# Nanobody variants against methylated-DNA--[protein]-cysteine S-methyltransferase

Target sequence: MKTQSPKSFTERVHEIVAQIPKGEVLTYKQVAIMAGKPQAARAVGMIMSKNRSPKIPCHRVIRTDGKMGGYAMGGIERKKQILKEEGYEAL

Starting nanobody (VHH): EVQLVESGGGLVQPGRSLTLSCAASGFVSSWDLMGWYRQAPGKQRELVAAIVNSFPSYADSVKGRFTISRDNAKNSIYLQMNSLRPEDTALYYCALWRERRTGGRSYVVDYWGQGTQVTVSS

Folding the sequences together gives this model.
């Protein structure tokens, strides 16, 4: 008997983002596509803005144009600093 | 200006394996997302696996059985399909989403392949 419910979109997003390595980033659009809802980049942004778990590296998710976007755990300047420390070279 | 050509489909028995290939002609950046969709008869097209750089993702229904990979030297992605089941029977499409720097919210696949048929039957 199949007993598992399908993973929620939020769960799929967390799973994808948790696996982004140091020094790498994905865009909100790429996360949405990979999570199976290509239209849902805004929802990815909302999910990231609510994240408070240090196990989910939401700072590694950036805008499609390469800009940082927001960062709930210290703002854009902290996000830039963390990414730089991880080896990501922002344009 | 990119063409995607799939190969490797066929008829196989349950429990067997297949490897699908998708070769791209033209420029593809490692930042472009590539992936595999499938469409079974009477069903909507669904994303099976996707890869950007070396970072893969999978639909729940194929995790642990399918592996997506990318070969930059051959400008190709692959889908290794193990432990195939009748419900994996579908037309499999290669897809590419071009990463654009304009900040738009385009989620439309930019290029599709023609598809390769996978049939899993006794």
């Amino acid at each position: 008997m199949k007993t598992q419910s399908p993973k929620s979109f939020t769960e799929r997003v967390h799973e994808i983002v948790a696996q982004i390595p140091k020094g790498e980033v994905l865009t909100y659009k790429q996360v949405a596509i990979m999570a199976g809802k290509p239209q849902a980049a805004r929802a990815v942004g909302m999910i990231m803005s609510k994240n408070r778990s240090p196990k989910i590296p939401c700072h590694r998710v950036i805008r499609t144009d390469g800009k940082m976007g927001g960062y709930a755990m210290g703002g854009i300047e902290r996000k830039k600093q963390i990414l730089k420390e991880e080896g990501y070279e922002a344009l | 200006e990119v063409q995607l050509v799939e190969s490797g489909g066929g008829l196989v028995q349950p429990g067997r394996s297949l490897t699908l290939s998708c070769a791209a002609s033209g420029f593809v950046s490692s930042w472009d997302l590539m992936g595999w969709y499938r469409q079974a008869p009477g069903k909507q097209r669904e994303l099976v696996a996707a890869i950007v750089n070396s970072f893969p993702s999978y639909a729940d229904s194929v995790k642990g059985r399918f592996t997506i990979s990318r070969d930059n030297a051959k400008n190709s992605i692959y889908l290794q399909m193990n432990s195939l089941r009748p419900e994996d029977t579908a037309l499999y499409y290669c897809a590419l989403w071009r990463e654009r720097r304009t900040g738009g919210r385009s989620y439309v696949v930019d290029y599709w392949g023609q598809g390769t048929q996978v049939t899993v039957s006794s």

The target was methylated-DNA--[protein]-cysteine S-methyltransferase, a DNA repair protein. The site combined a hydrophobic patch (target I16, I20, L26, I33 and M34) with polar and charged neighbors on helices and loops. In the starting binder, L33 of CDR1, V52, F55 and S57 of CDR2, and W97 of CDR3 covered the patch. Binder W31 lay against target V25, and framework residues D60 and K63 formed salt bridges with target K7 and E15.

All structures and binding effects here, however plausible, were computed and not measured. Numbering ran sequentially along each chain and followed no antibody scheme. Each round made one or two replacements in the reference, meaning the best design up to that point, and was judged against it.

Round 1. The change was W31S, and the predicted hold on the target was neither tighter nor looser. In CDR1, serine gave up the tryptophan's packing against target V25 but kept the hydrogen bond to target Q30, which came from the binder backbone. The binder shifted, and its R101 reached target D65. The large ring appeared dispensable, and the starting design remained the reference.

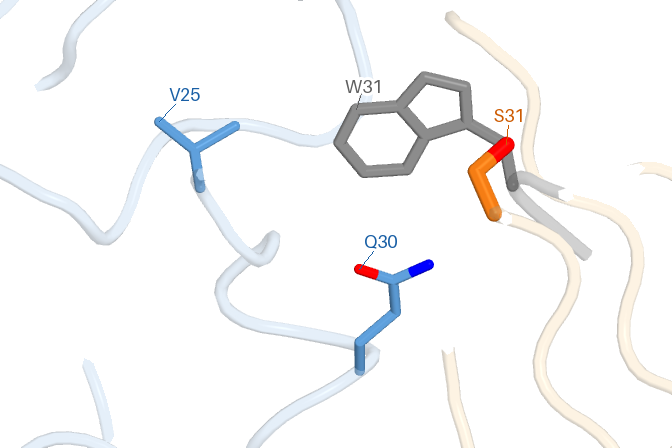
W31S beside target V25 and Q30, with the old side chain in gray, the new one in orange and target residues in blue. Here and below, any dashes link polar atoms that lie close in one sampled model; some don't hold up in repeat predictions, and the text doesn't count them.

Round 2. The entry W97T was predicted to be strongly favorable for binding. Threonine at this CDR3 position still touched target I33, but the binder settled differently: its L33 and V52 gained contact with target Q30, and its A50 with target M34. Binder S57 lost its hydrogen bond to the M34 backbone. The tryptophan had probably been too bulky to let its neighbors seat against the helix. This variant became the reference.

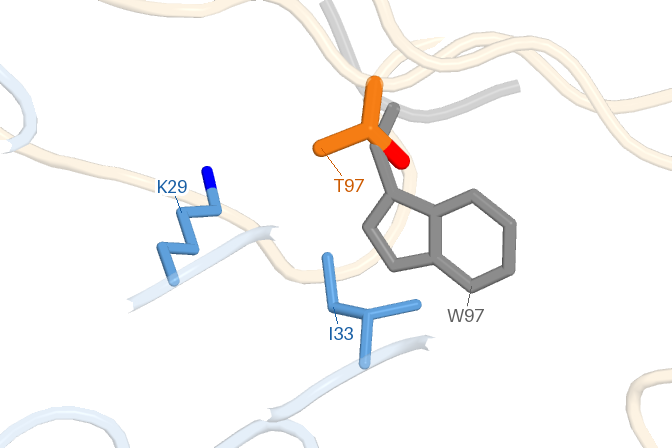
W97T with target K29 and I33.

Round 3. The modelled grip of the R101A variant neither tightened nor loosened. The CDR3 arginine had rested against target D65, whereas alanine only grazed target T64, and binder E99 lost its packing with target T27. The long, charged side chain seemed to contribute little, and the reference was unchanged.

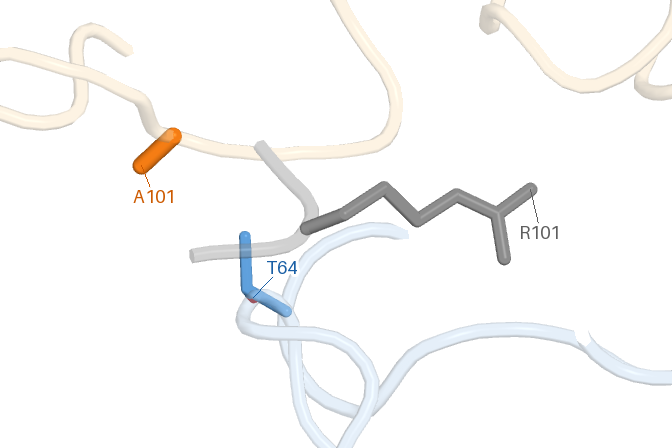
R101A near target T64, with the old binder laid onto the new pose.

Round 4. The changes were R100P and Y107F, both in CDR3, and the computed hold stayed about the same. Arginine had only brushed target T64 and D65, while proline sat against target T27 and I62. F107 kept the backbone hydrogen bond to target K29. As the pose moved, binder W31 traded target Y88 for P21, E24 and L26, but binder A50 and V52 came away from target M34 and Q30, respectively. Gains and losses may have cancelled, and neither replacement was kept.

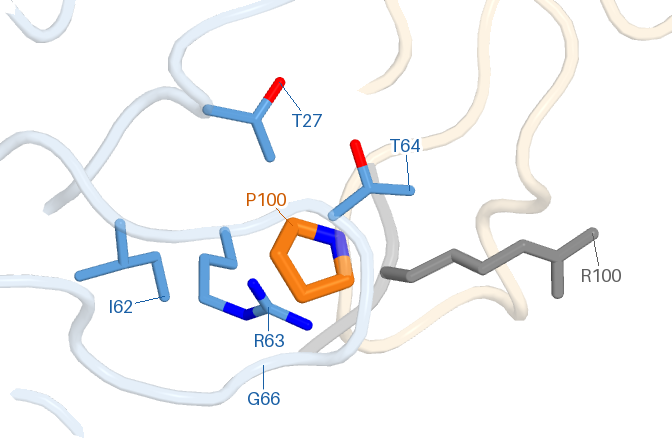
R100P with target T27, I62, R63, T64 and G66, the old binder overlaid on the new pose.

Round 5. The pair V52T and G103K was predicted to be strongly unfavorable for binding. Binder V52 in CDR2 had nestled against target L26 and Q30, while G103 in CDR3 had no lasting contact. The variant could not be placed reliably, so there were no new contacts to examine. A hydroxyl in a packed position was a plausible cause, although replacing a flexible glycine with a charged residue could also have mattered. Both were dropped.

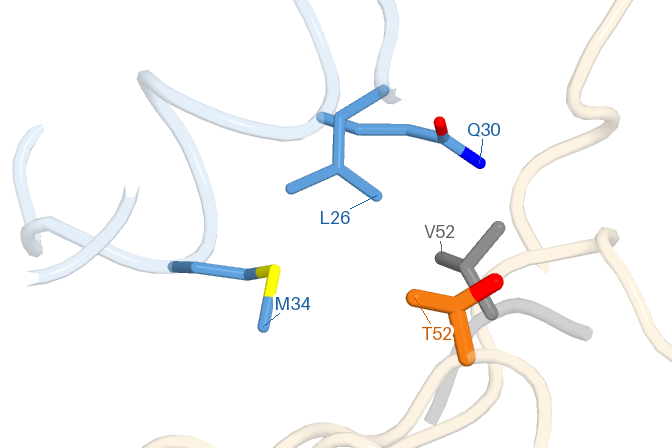
V52T with target L26, Q30 and M34.

Round 6. With R101K, the expected grip was much as before. Lysine preserved the positive charge but not the contact with target D65, and it only skimmed target T64. Binder W31 also parted from target Y88. As with alanine, the result suggested a tolerant position, and the reference kept its arginine.

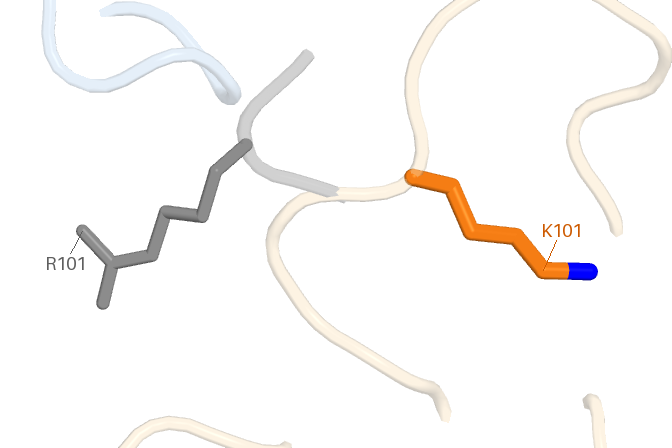
R101K with the old binder laid onto the new pose and no target residue close enough to be drawn.

Round 7. The change was W31V, and the modelled hold was neither firmer nor weaker. Valine lost the ring's contacts with target V25 and Y88 while retaining the backbone hydrogen bond to target Q30. This agreed with round 1 in suggesting that side-chain size mattered little here. The replacement was not carried forward.

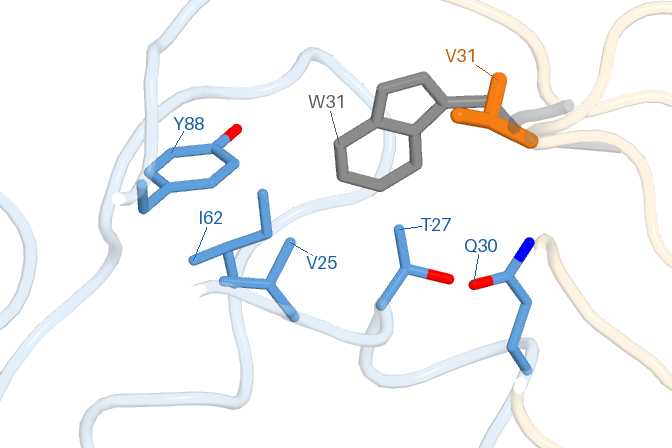
W31V among target V25, T27, Q30, I62 and Y88.

Round 8. The entry G103N was neutral for predicted binding. Neither glycine nor asparagine made steady contact with the target, though binder E99 gained packing against target T64. The loop apparently had room for a side chain here, which pointed toward V52T as the problem in round 5 without clearing lysine. The reference stood.

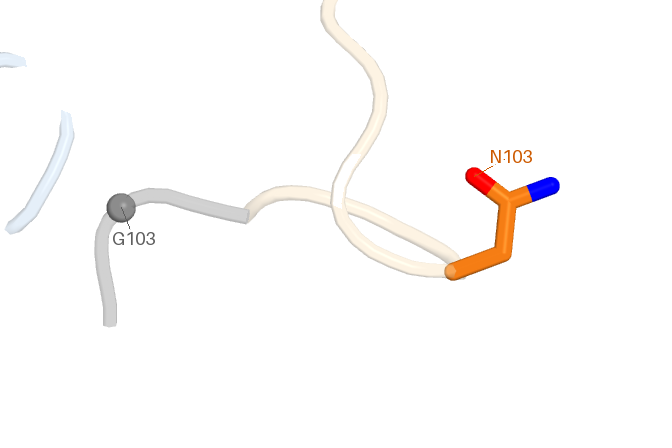
G103N with the old binder overlaid on the new pose and no target residue near enough to show.

Round 9. The predicted grip of the V52I variant loosened sharply. Valine had fitted against target L26 and Q30, but with isoleucine no dependable binding pose emerged. This replacement was made alone and added just one methylene group while staying hydrophobic, so the position probably had a strict limit on size or shape. Valine stayed.

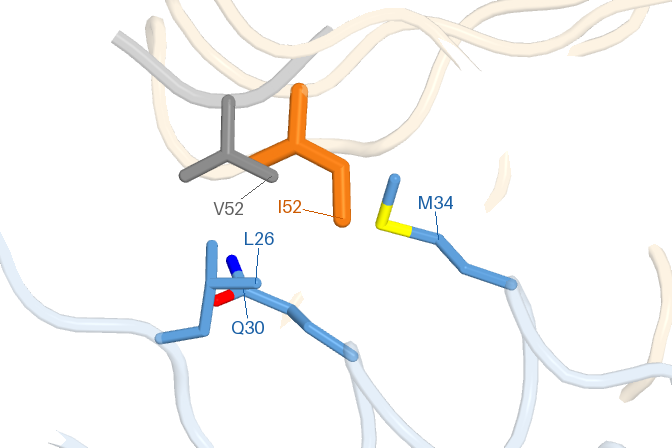
V52I with target L26, Q30 and M34.

Round 10. The changes were W31S and T97L, and the computed hold was tighter. S31 kept the backbone bond to target Q30 and shed the packing with V25 and Y88, while L97 took over the contact with target I33. Binder E99 gained packing with target K29 and T64 and a hydrogen bond to T64. Binder S106 and Y107 lost their hydrogen bonds to K29, and binder V108 left target P38. Leucine plausibly suited the nonpolar I33 better than threonine did, without tryptophan's bulk. W31S had been neutral alone, but on a different background, so the credit could not be firmly assigned. Both entered the reference.

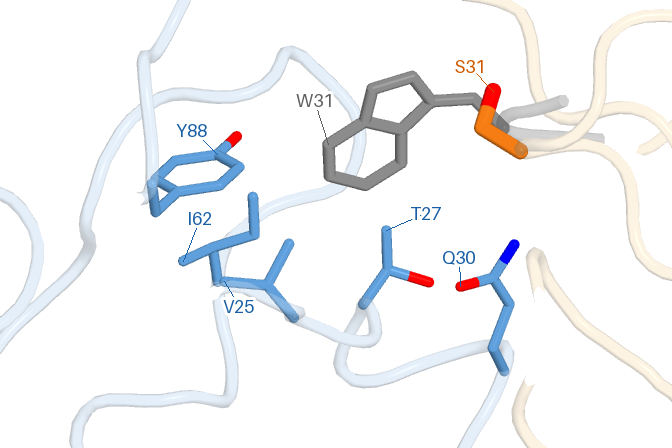
W31S among target V25, T27, Q30, I62 and Y88.

Round 11. The replacement S106Q came out neutral for modelled binding. In CDR3, the longer glutamine kept serine's contact with target T64 and added a hydrogen bond to it, while binder K63 lost its salt bridge with target E15. Surface hydrogen bonds compete with water, which may be why the new one brought no net benefit. Serine was retained.

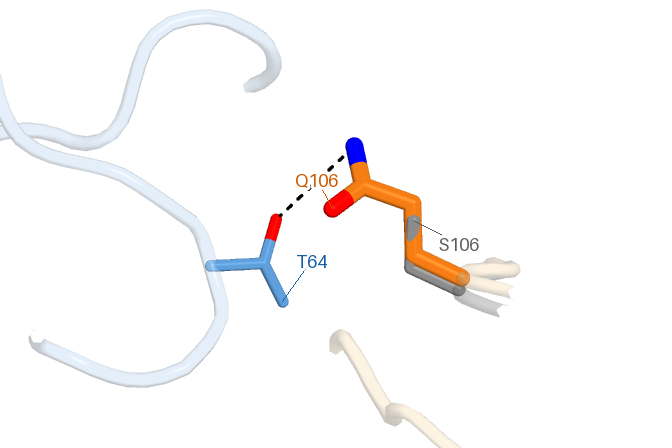
S106Q beside target T64.

Round 12. The S57N variant was expected to grip the target about as firmly as the reference. Asparagine lay against target M34 just as serine had, and no other contact changed. This CDR2 position seemed to accept either small polar residue, and the reference remained as it was.

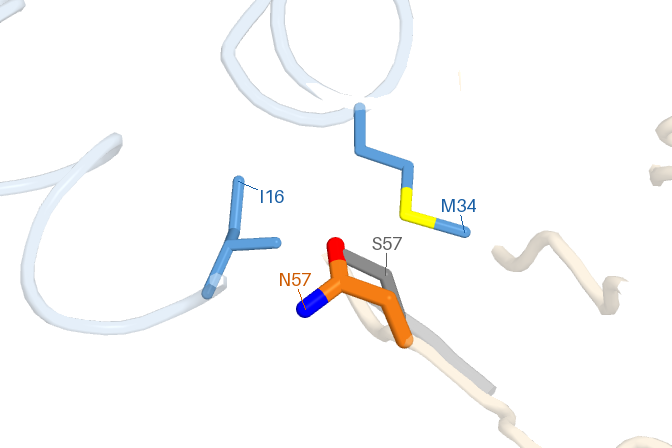
S57N with target I16 and M34.

Round 13. The change was E99W, and the predicted hold was far looser. The CDR3 glutamate had hydrogen-bonded to target T27 and T64 and lain against both, as well as K29. Tryptophan kept only the packing with K29 and T64. The losses extended to the hydrophobic patch, where binder L33 left target Q30 and M34, and framework L47 left target I33. The large ring may have levered the binder away from the helix. It was not adopted.

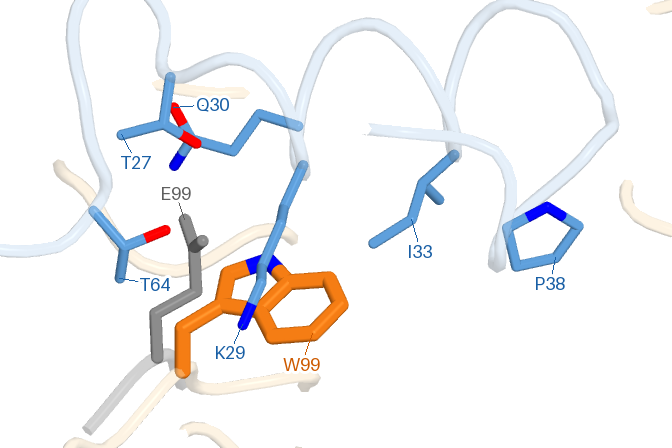
E99W among target T27, K29, Q30, I33, P38 and T64.

Round 14. The entry F55V was computed to be favorable for binding. In CDR2, valine kept contact with target Q19, I20 and L26 but gave up I16, P21 and M34. In exchange, binder N53 met target E24 and hydrogen-bonded to the backbone of target V25, and the backbone of binder S54 bonded to E24. Binder L33 lost target M34, and binder D60 its salt bridge with target K7. The smaller side chain probably let CDR2 settle along the target loop. This variant became the reference.

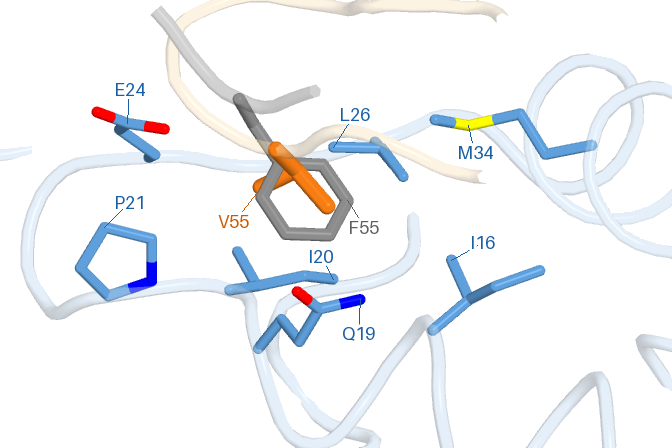
F55V among target I16, Q19, I20, P21, E24, L26 and M34.

Round 15. With S54T and V108T together, the modelled grip neither tightened nor loosened. T54 kept serine's hydrogen bonds to target E24 and added packing there, while T108 lost valine's contact with target K29. Binder S57 bonded to the backbone of target M34, and binder Y107 reached target P38 and Q39. Binder E99 lost its packing with K29 and its hydrogen bonds to target T27 and T64, suggesting that those bonds could be traded for other contacts. Neither replacement was kept.

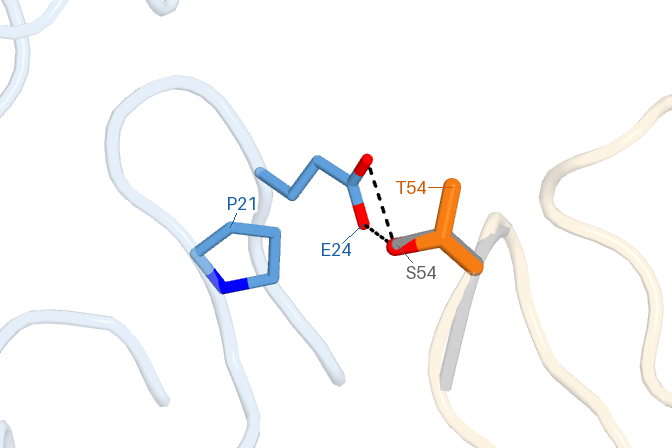
S54T with target P21 and E24.

Round 16. The changes were A50R and V55G, both in CDR2, and the expected hold was much weaker. A50 had made only glancing contact with target M34, and V55 had covered target Q19, I20 and L26. The variant had no trustworthy pose. Arginine may have forced bulk and charge against the hydrophobic patch, or glycine may have removed needed packing and made the loop too mobile. The effects could not be separated, and both replacements were discarded.

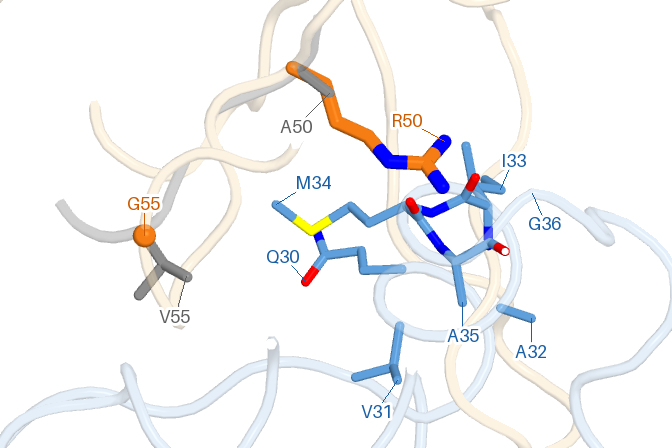
V55G and A50R with target Q30 through G36, the variant laid onto the earlier design's pose.

Round 17. The pair A50P and E99T was predicted to be neutral for binding. Proline made fuller contact with target M34 than alanine had. Threonine still touched target T64 but lost glutamate's hydrogen bonds and its packing with target T27 and K29. Binder S57 gained a bond to the M34 backbone, and binder S106 left T64. Unless proline masked a loss, this suggested that bulk, more than missing hydrogen bonds, had hurt E99W. The reference did not change.

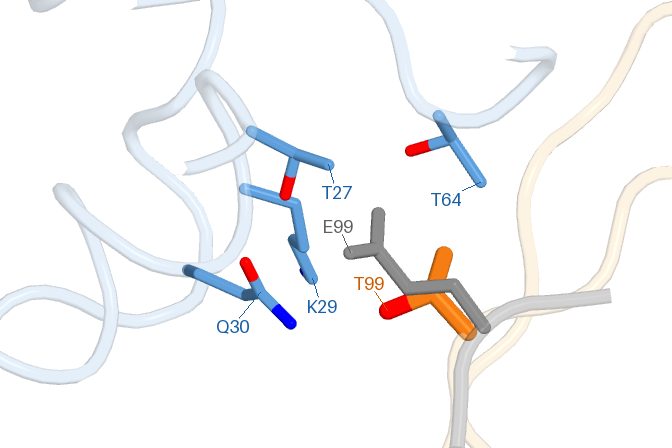
E99T with target T27, K29, Q30 and T64.

Round 18. The computed grip of the variant carrying I51M and S57T matched the reference's closely. In CDR2, methionine lost isoleucine's faint contact with target M34. Threonine stayed against M34 and bonded to its backbone but no longer reached target I16. Binder L47 and V52 came away from target I33 and M34, respectively, perhaps offsetting the new bond. Neither replacement was carried forward.

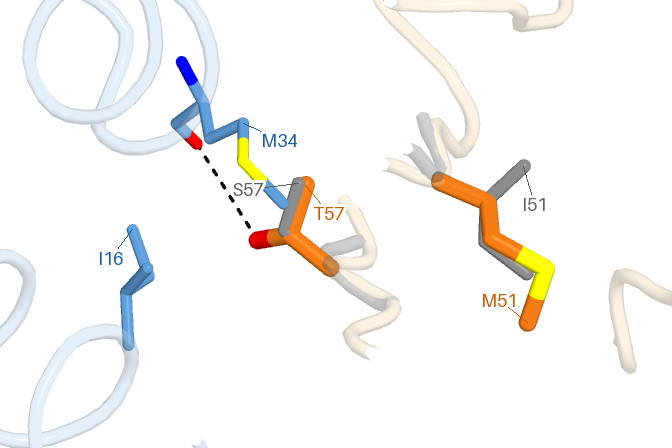
S57T and I51M with target I16 and M34.

The best design was the reference from round 14, which differed from the start by W31S, F55V and W97L. It was predicted to bind far better than the start, and its interface was modelled with confidence.

Final sequence: EVQLVESGGGLVQPGRSLTLSCAASGFVSSSDLMGWYRQAPGKQRELVAAIVNSVPSYADSVKGRFTISRDNAKNSIYLQMNSLRPEDTALYYCALLRERRTGGRSYVVDYWGQGTQVTVSS

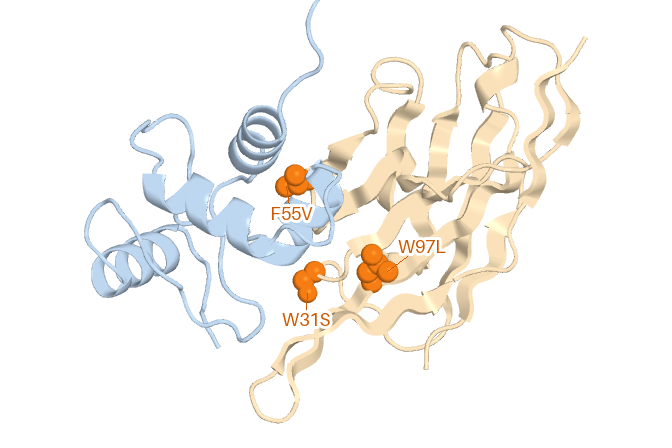
The whole final complex, with the target in pale blue, the binder in pale orange and the side chains that differ from the start as orange spheres.

Overall, the predictions favored compact aliphatic side chains over large aromatic ones on the target's hydrophobic patch. Binder L33, L47 and L97 gathered around target I33, binder V52 fitted against target L26, Q30 and M34, and binder V55 covered target Q19, I20 and L26. Valine was preferred at binder position 52 and outperformed phenylalanine at 55. At 97, threonine did far better than tryptophan, and leucine, paired with S31, did better still.

Around that core, the favored design made polar contacts. Binder N53 and S54 bonded to the target loop at E24 and V25, and the backbones of binder S31 and P56 bonded to target Q30 and Q19. Binder E99 engaged target T27 and T64, while binder D60, K63 and R101 paired with target R12, E15 and D65. Binder positions 31, 57, 101, 103 and 106 accepted the single replacements tried without clear gain or loss.

The predictions argued against enlarging binder V52, even to isoleucine, and against tryptophan at 97 or 99. They also disfavored V52T with G103K, and A50R with V55G. They favored a binder whose side chains were hydrophobic enough to cover the patch, yet apparently small enough to let the surrounding loops sit close.